# Tuning a nanobody against a bacterial dirigent protein

The surface this nanobody covers on its target, a bacterial dirigent protein, is a patch of strands, loops and a little helix. The strands offer aromatic rings and a lysine. One loop is rich in glycine and carries a tyrosine, while another, just past the helix, presents a lysine and a serine.

Target sequence: MAFGNNDLWVGGLGDGGVILADSRFVKSDGSIGWKFGWWRIVSGTLTITGRRLDAHGPPPRASVPDGYGSRGFQATGVYFPTEGCWEVTGTVGGSELTFVTFVLRT

Starting nanobody: QVQLQESGGGLVQAGGSLRLSCAASERSLSLYWMGWFRQAPGREREFLAQIAWSDGKTYYAESVKDRTTISRDNAKNTVYLEMNNLNADDTGIYFCAAIPILISSDRERLDYWGQGTQVTVSS

The predicted pose of the binder on its target:
Amino acid sequence: MAFGNNDLWVGGLGDGGVILADSRFVKSDGSIGWKFGWWRIVSGTLTITGRRLDAHGPPPRASVPDGYGSRGFQATGVYFPTEGCWEVTGTVGGSELTFVTFVLRT
Amino acid sequence: QVQLQESGGGLVQAGGSLRLSCAASERSLSLYWMGWFRQAPGREREFLAQIAWSDGKTYYAESVKDRTTISRDNAKNTVYLEMNNLNADDTGIYFCAAIPILISSDRERLDYWGQGTQVTVSS
């Protein structure tokens, strides 16, 4: 369910690392949006980066809204340009957490 | 769009308790996590508690979990925060948040916030 280390956790959004996105998750620009919750055990601003693993392509975009302070829960959205295998990294200060997800349109 | 209205703030004596309410305009909250945050003067907003509406699972900030309870009333579309043994550090504006589980349209926001309710703890 949740994945993490001593500094940062992510979770709440799916089994087996697979995102099955029907048309509801496809945005007007064609990207696939998915919600991830993060829990910051260390303090700092969360940034999210990523890259495609199964082909060349642009990185995903991330939205990290204001209002959550520097510690604890942070709601985010990650917008994958296409289906594929994606690596996503959350970073808070010097601490990181990385996961891999398959993103498939259905 | 979800609109949220907090209530139940005011002046409380140290050692006392608070019970805040957050009424939501949405007909069904089953696709939402509901949460409480607070902001003390001169400080950034901090997470206190959240509840997943569909199954009632809760999560609490470590600093307050021993004296804090989040709960829900499905019939009233309302989430509650109770906190006991208040002290001056608990003074601040308390905010309710509704956090959609999914980003299901271009117009869906990542979160919705109430305007907050002031809690002041007298020493």

Residues are numbered sequentially along each chain, not by an antibody scheme. Every structure here, like every gain or loss in binding, is a computational estimate rather than a measurement.

At the start, the nanobody's third binding loop, CDR3, reaches from target K27 and S28 past K35 to P65 and Y68. Its framework meets the target loop from G67 to S70, and its W33, F47, Q50 and I99 gather around target F73. Each mutant is built on the running best, initially this starting design, and compared with it.

1. The Q50P variant is predicted to bind the target far worse. Q50, in the nanobody's CDR2, rests against target F73, and with proline there no reliable complex emerges. Proline is shorter and has no backbone NH, so it may both lose the contact and disturb the local fold.

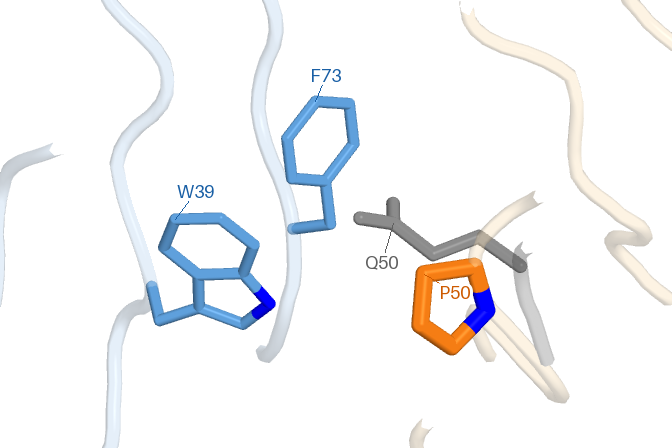
Q50P overlaid on the earlier pose, with the old side chain in gray, the new one in orange, and target W39 and F73 in blue. Each close-up shows one of several predicted models, with close polar atoms joined by dashes; the text follows the consensus of the predictions, so the two can differ.

2. The D111L variant is expected to show much weaker binding than the running best. In CDR3, D111 touches target P65 and Y68 and hydrogen-bonds to the tyrosine. Leucine's side chain cannot make that bond, which may be why the mutant has no convincing placement.

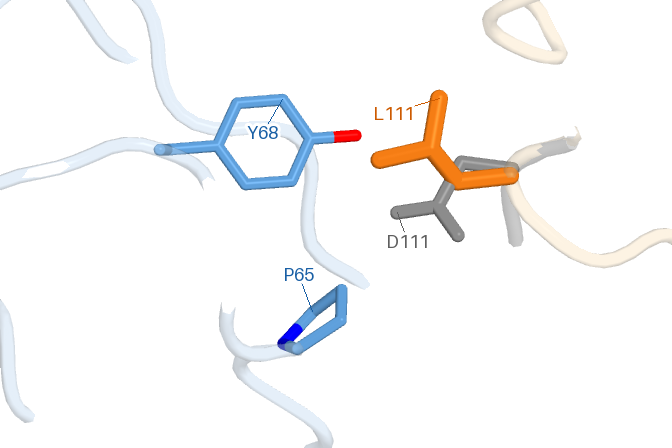
D111L superimposed on the earlier pose, beside target P65 and Y68.

3. For D106S, the prediction is strongly unfavorable. This CDR3 aspartate lies against target K27 and S28, hydrogen-bonding to both the backbone and the side chain of S28. The mutant's position is uncertain. Serine is still polar, but perhaps lacks the reach or charge this loop calls for.

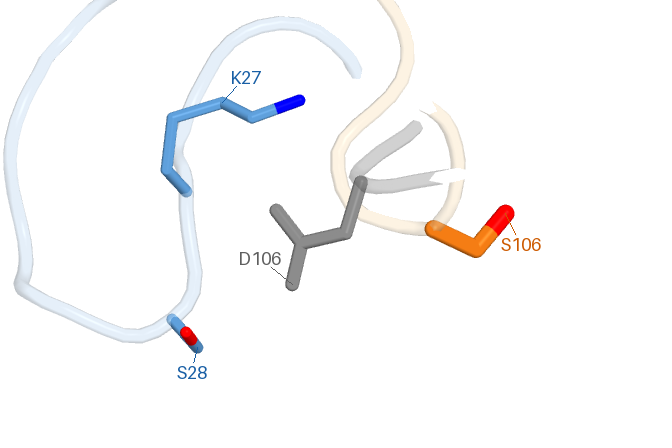
D106S with target K27 and S28.

4. P100L appears highly detrimental to predicted binding. The backbone of P100, in CDR3, hydrogen-bonds to target K35, and the leucine mutant yields no dependable complex. Leucine could offer the same carbonyl, so proline's contribution may be a ring that holds the loop in shape.

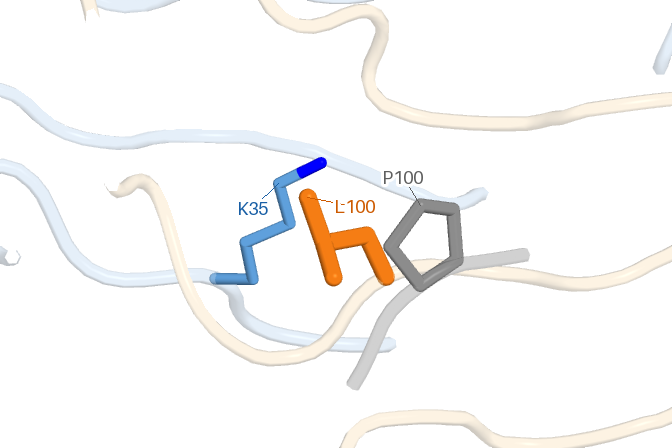
P100L next to target K35.

5. The D111H variant binds far worse, by prediction, and cannot be placed with confidence. Histidine can form hydrogen bonds, but its bulkier, mostly neutral ring seems a poor stand-in for aspartate beside target Y68.

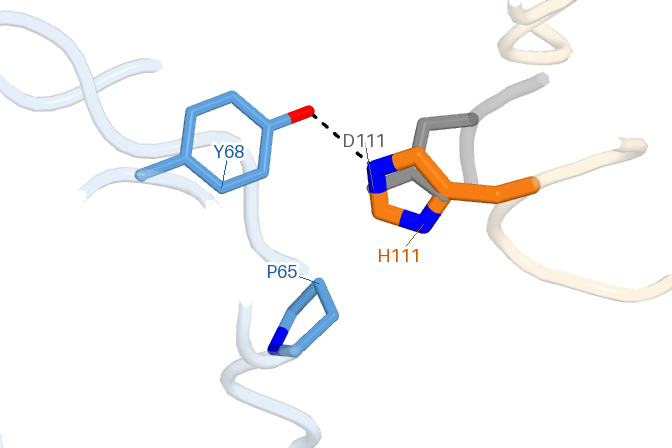
D111H with target P65 and Y68.

6. The D111R variant is expected to bind much more weakly than the running best. A long, positive side chain replaces the short, negative one at target P65 and Y68, and no clear binding mode results. Either the size or the reversed charge could be responsible.

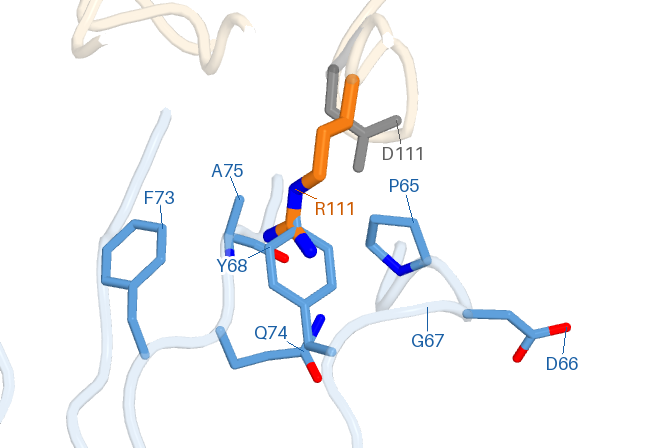
D111R overlaid on the earlier pose, among target P65 to Y68 and F73 to A75.

7. For I103N, the prediction is favorable. In CDR3, I103 touches target K27, G33, W34, K35 and Y79, and its backbone hydrogen-bonds to K27. Asparagine concentrates on K35, touching it and forming a hydrogen bond. Nearby, nanobody S104 gains a backbone-to-backbone bond with target R24, while nanobody L110 loses its backbone bond to K35. An amide may suit the lysine's surroundings better than a hydrocarbon does. I103N is carried forward.

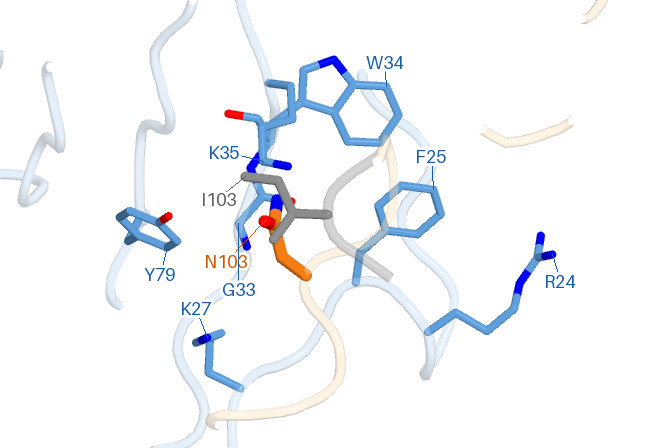
I103N among target R24, F25, K27, G33, W34, K35 and Y79.

8. D106N appears detrimental to modelled binding. In the running best, nanobody D106 forms a salt bridge with target K27 alongside its bonds to S28. Asparagine instead bonds to the backbone of target R24 and F25 and leans on F25. Nanobody N103 picks up target W34, but E44 loses contacts with target S70, as does Q50 with target F73. Since the side chain's shape hardly changes, the missing charge is a plausible cause.

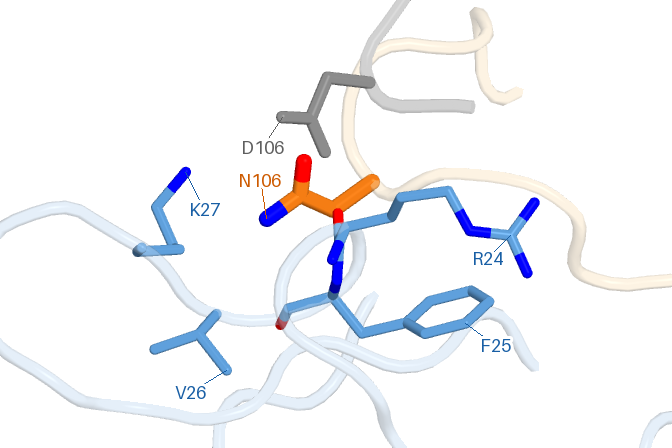
D106N near target R24 to K27, with the old binder overlaid on the new pose.

9. The S105A variant is predicted to bind worse. The backbone of S105, in CDR3, hydrogen-bonds to target K27, which alanine only grazes. Nanobody W113 gains contact with target G67, but S104 loses its bond to target R24 and F47 parts from target W39. The serine hydroxyl may help indirectly, by setting the loop's shape.

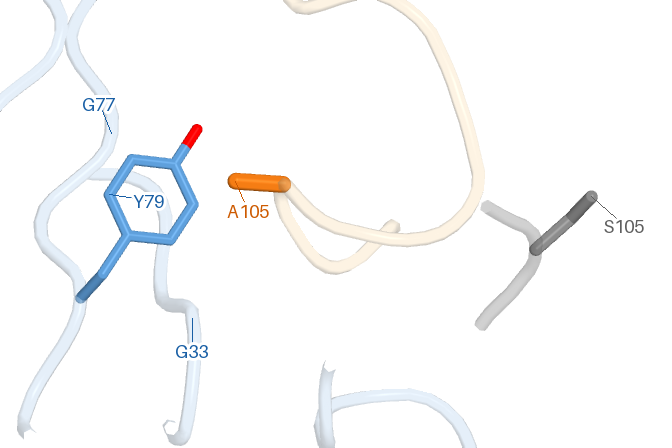
S105A with target G33, G77 and Y79, the old binder superimposed on the new pose.

10. The W33R variant is expected to show stronger binding than the running best. In CDR1, W33 sits against target F36, G37 and F73, whereas arginine lies against target W39. Nanobody Q50 gains a hydrogen bond to W39, F47 trades W39 for target G72, and I99 reaches target Y68, though the bond from S104 to target R24 goes. Arginine often pairs well with aromatic rings, so the gain may come from that pairing, the shifted neighbors, or both. W33R joins I103N in the running best.

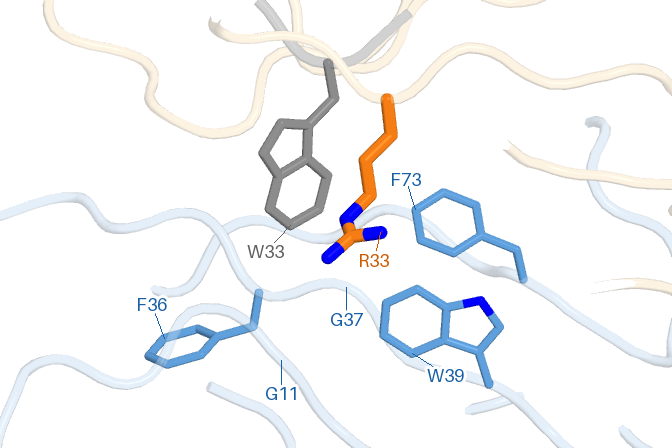
W33R among target G11, F36, G37, W39 and F73.

11. For D111V, the computed effect is unfavorable. Aspartate's hydrogen bond to target Y68 disappears, and the nanobody docks differently, with valine against target L53. This hydrophobic contact belongs to another arrangement, so it is no evidence that valine fits the original site.

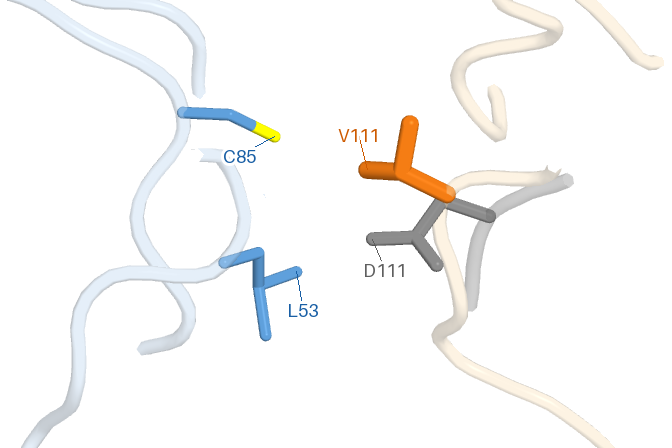
D111V near target L53 and C85, with the old binder overlaid on the new pose.

12. D111E appears very damaging to predicted binding, and no trustworthy complex comes out. Glutamate keeps the charge but adds one carbon, suggesting that the bond to target Y68 depends on exactly where the carboxylate sits.

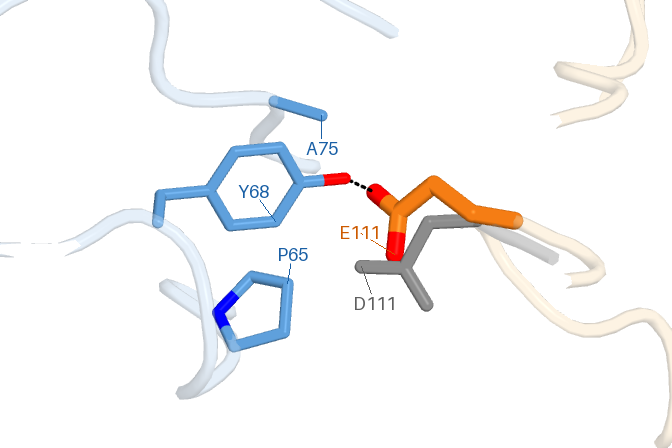
D111E with target P65, Y68 and A75.

13. The P100V variant is computed to bind far worse. Where proline's backbone bonds to target K35, valine leaves the docking unresolved. As with leucine, a hydrophobic side chain apparently cannot replace the ring's restraint on CDR3.

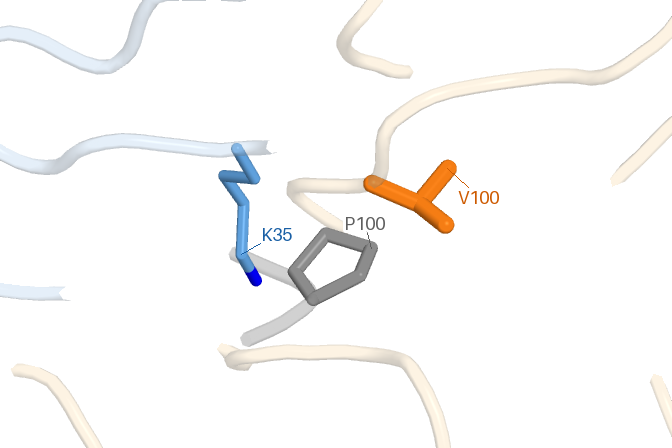
P100V beside target K35.

14. The P100Y variant is expected to bind far more weakly than the running best. Tyrosine only brushes target K35, and the backbone hydrogen bond is gone. Nanobody I99 also loses target A75, and D106 loses its contact with target K27 and its bond to the S28 backbone. Losses spread along CDR3 fit a shaping role for proline.

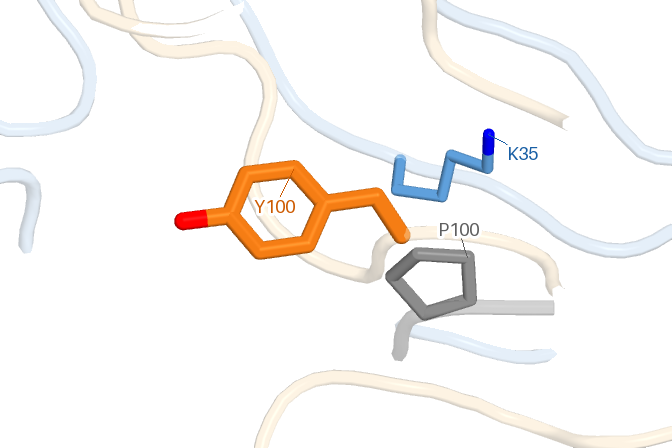
P100Y beside target K35.

15. For D106G, the prediction is strongly unfavorable. Glycine gives up the bonds to target S28 and merely skims target R24, F25, K27 and Y79. Nanobody P100 and L110 both lose their backbone bonds to target K35, and L110 leaves target S63. Swapping an anchor for a flexible residue probably loosens the whole loop.

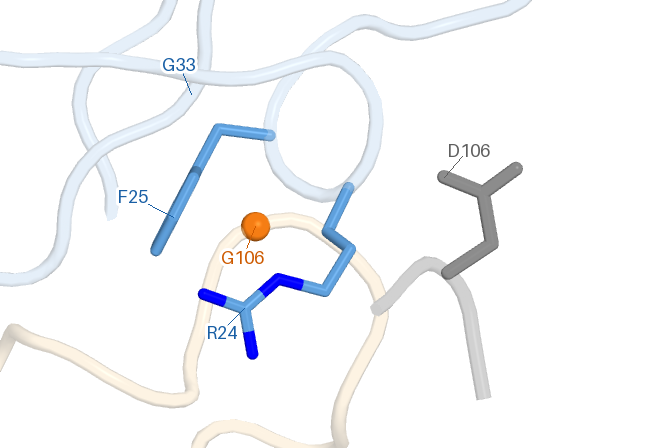
D106G near target R24, F25 and G33, with the old binder overlaid on the new pose.

16. D111N appears highly detrimental to computed binding, leaving the complex poorly defined. Asparagine nearly matches aspartate in shape and could in principle bond to target Y68. Together with D111E, this suggests that both charge and length matter.

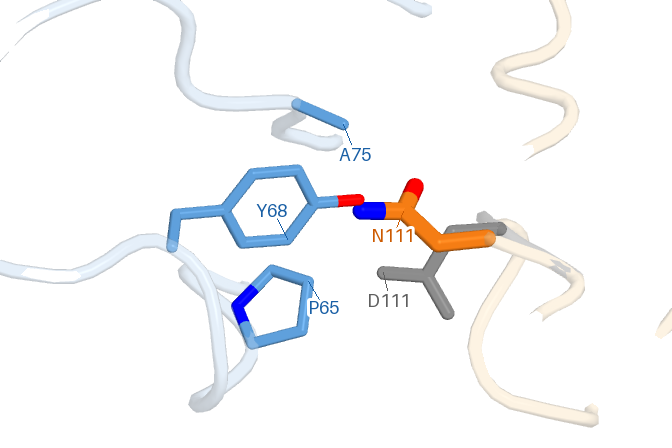
D111N superimposed on the earlier pose, with target P65, Y68 and A75.

17. The D106I variant is predicted to bind far worse, with no credible placement. Isoleucine's side chain can neither hydrogen-bond to target S28 nor complement the charge of K27, which likely makes it a poor match for this polar loop.

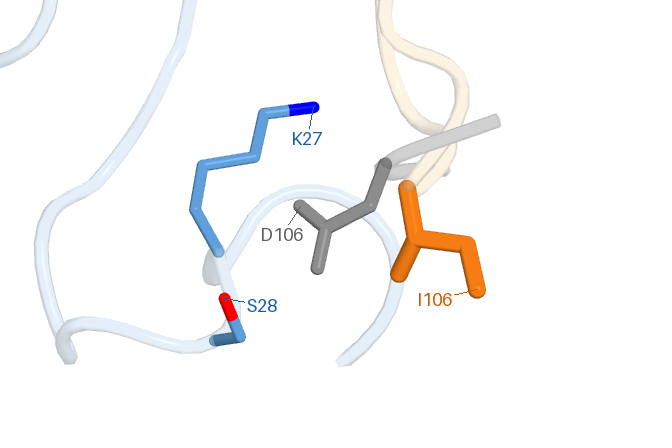
D106I overlaid on the earlier pose, beside target K27 and S28.

18. The L110P variant is expected to show much weaker binding than the running best. In CDR3, L110 nestles against target K35, S63, P65 and T76, with its backbone bonded to K35 in the running best. The mutant's contacts cannot be assigned reliably, but proline would plausibly shrink the packing surface and bend the backbone.

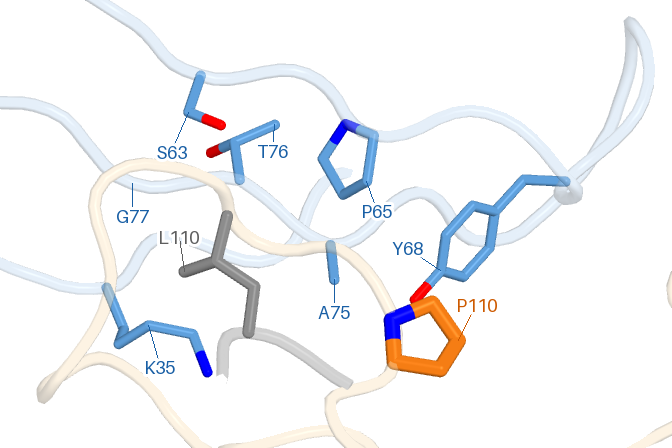
L110P overlaid on the earlier pose, among target K35, S63, P65, Y68 and A75 to G77.

The best design overall is W33R+I103N. It is predicted to bind far better than the start, with moderate confidence in the modelled interface.

Final nanobody: QVQLQESGGGLVQAGGSLRLSCAASERSLSLYRMGWFRQAPGREREFLAQIAWSDGKTYYAESVKDRTTISRDNAKNTVYLEMNNLNADDTGIYFCAAIPILNSSDRERLDYWGQGTQVTVSS

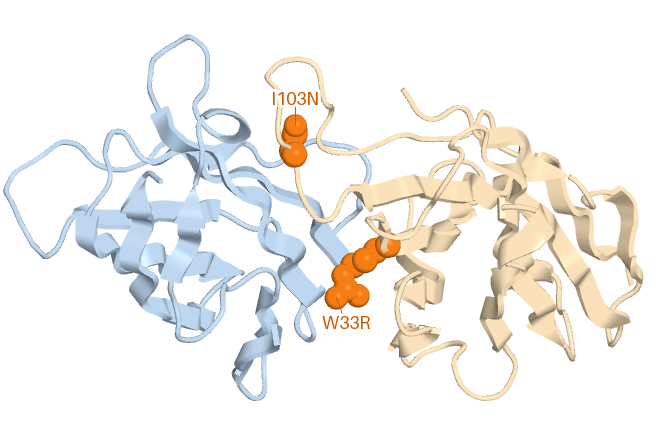
The final complex, with the target in pale blue, the nanobody in pale orange, and the W33R+I103N side chains as orange spheres.

What does this target want from a binder? The predictions favor a CDR3 anchored by two short, acidic side chains: D106 at target K27 and S28, and D111 at target Y68. They also favor a rigid proline at 100 and a leucine for packing at 110, both offering backbone bonds to target K35. Polar asparagine is preferred to isoleucine at 103, serine to alanine at 105, and arginine to tryptophan at 33, where it joins nanobody Q50 against target W39. Framework residues F37, E44, R45, F47 and W113 cover the target between G67 and F73, though their preferences are untested.

The changes to avoid, by these predictions, are putting proline at nanobody positions 50 or 110, removing it from 100, and replacing either anchoring aspartate, even with a close chemical relative.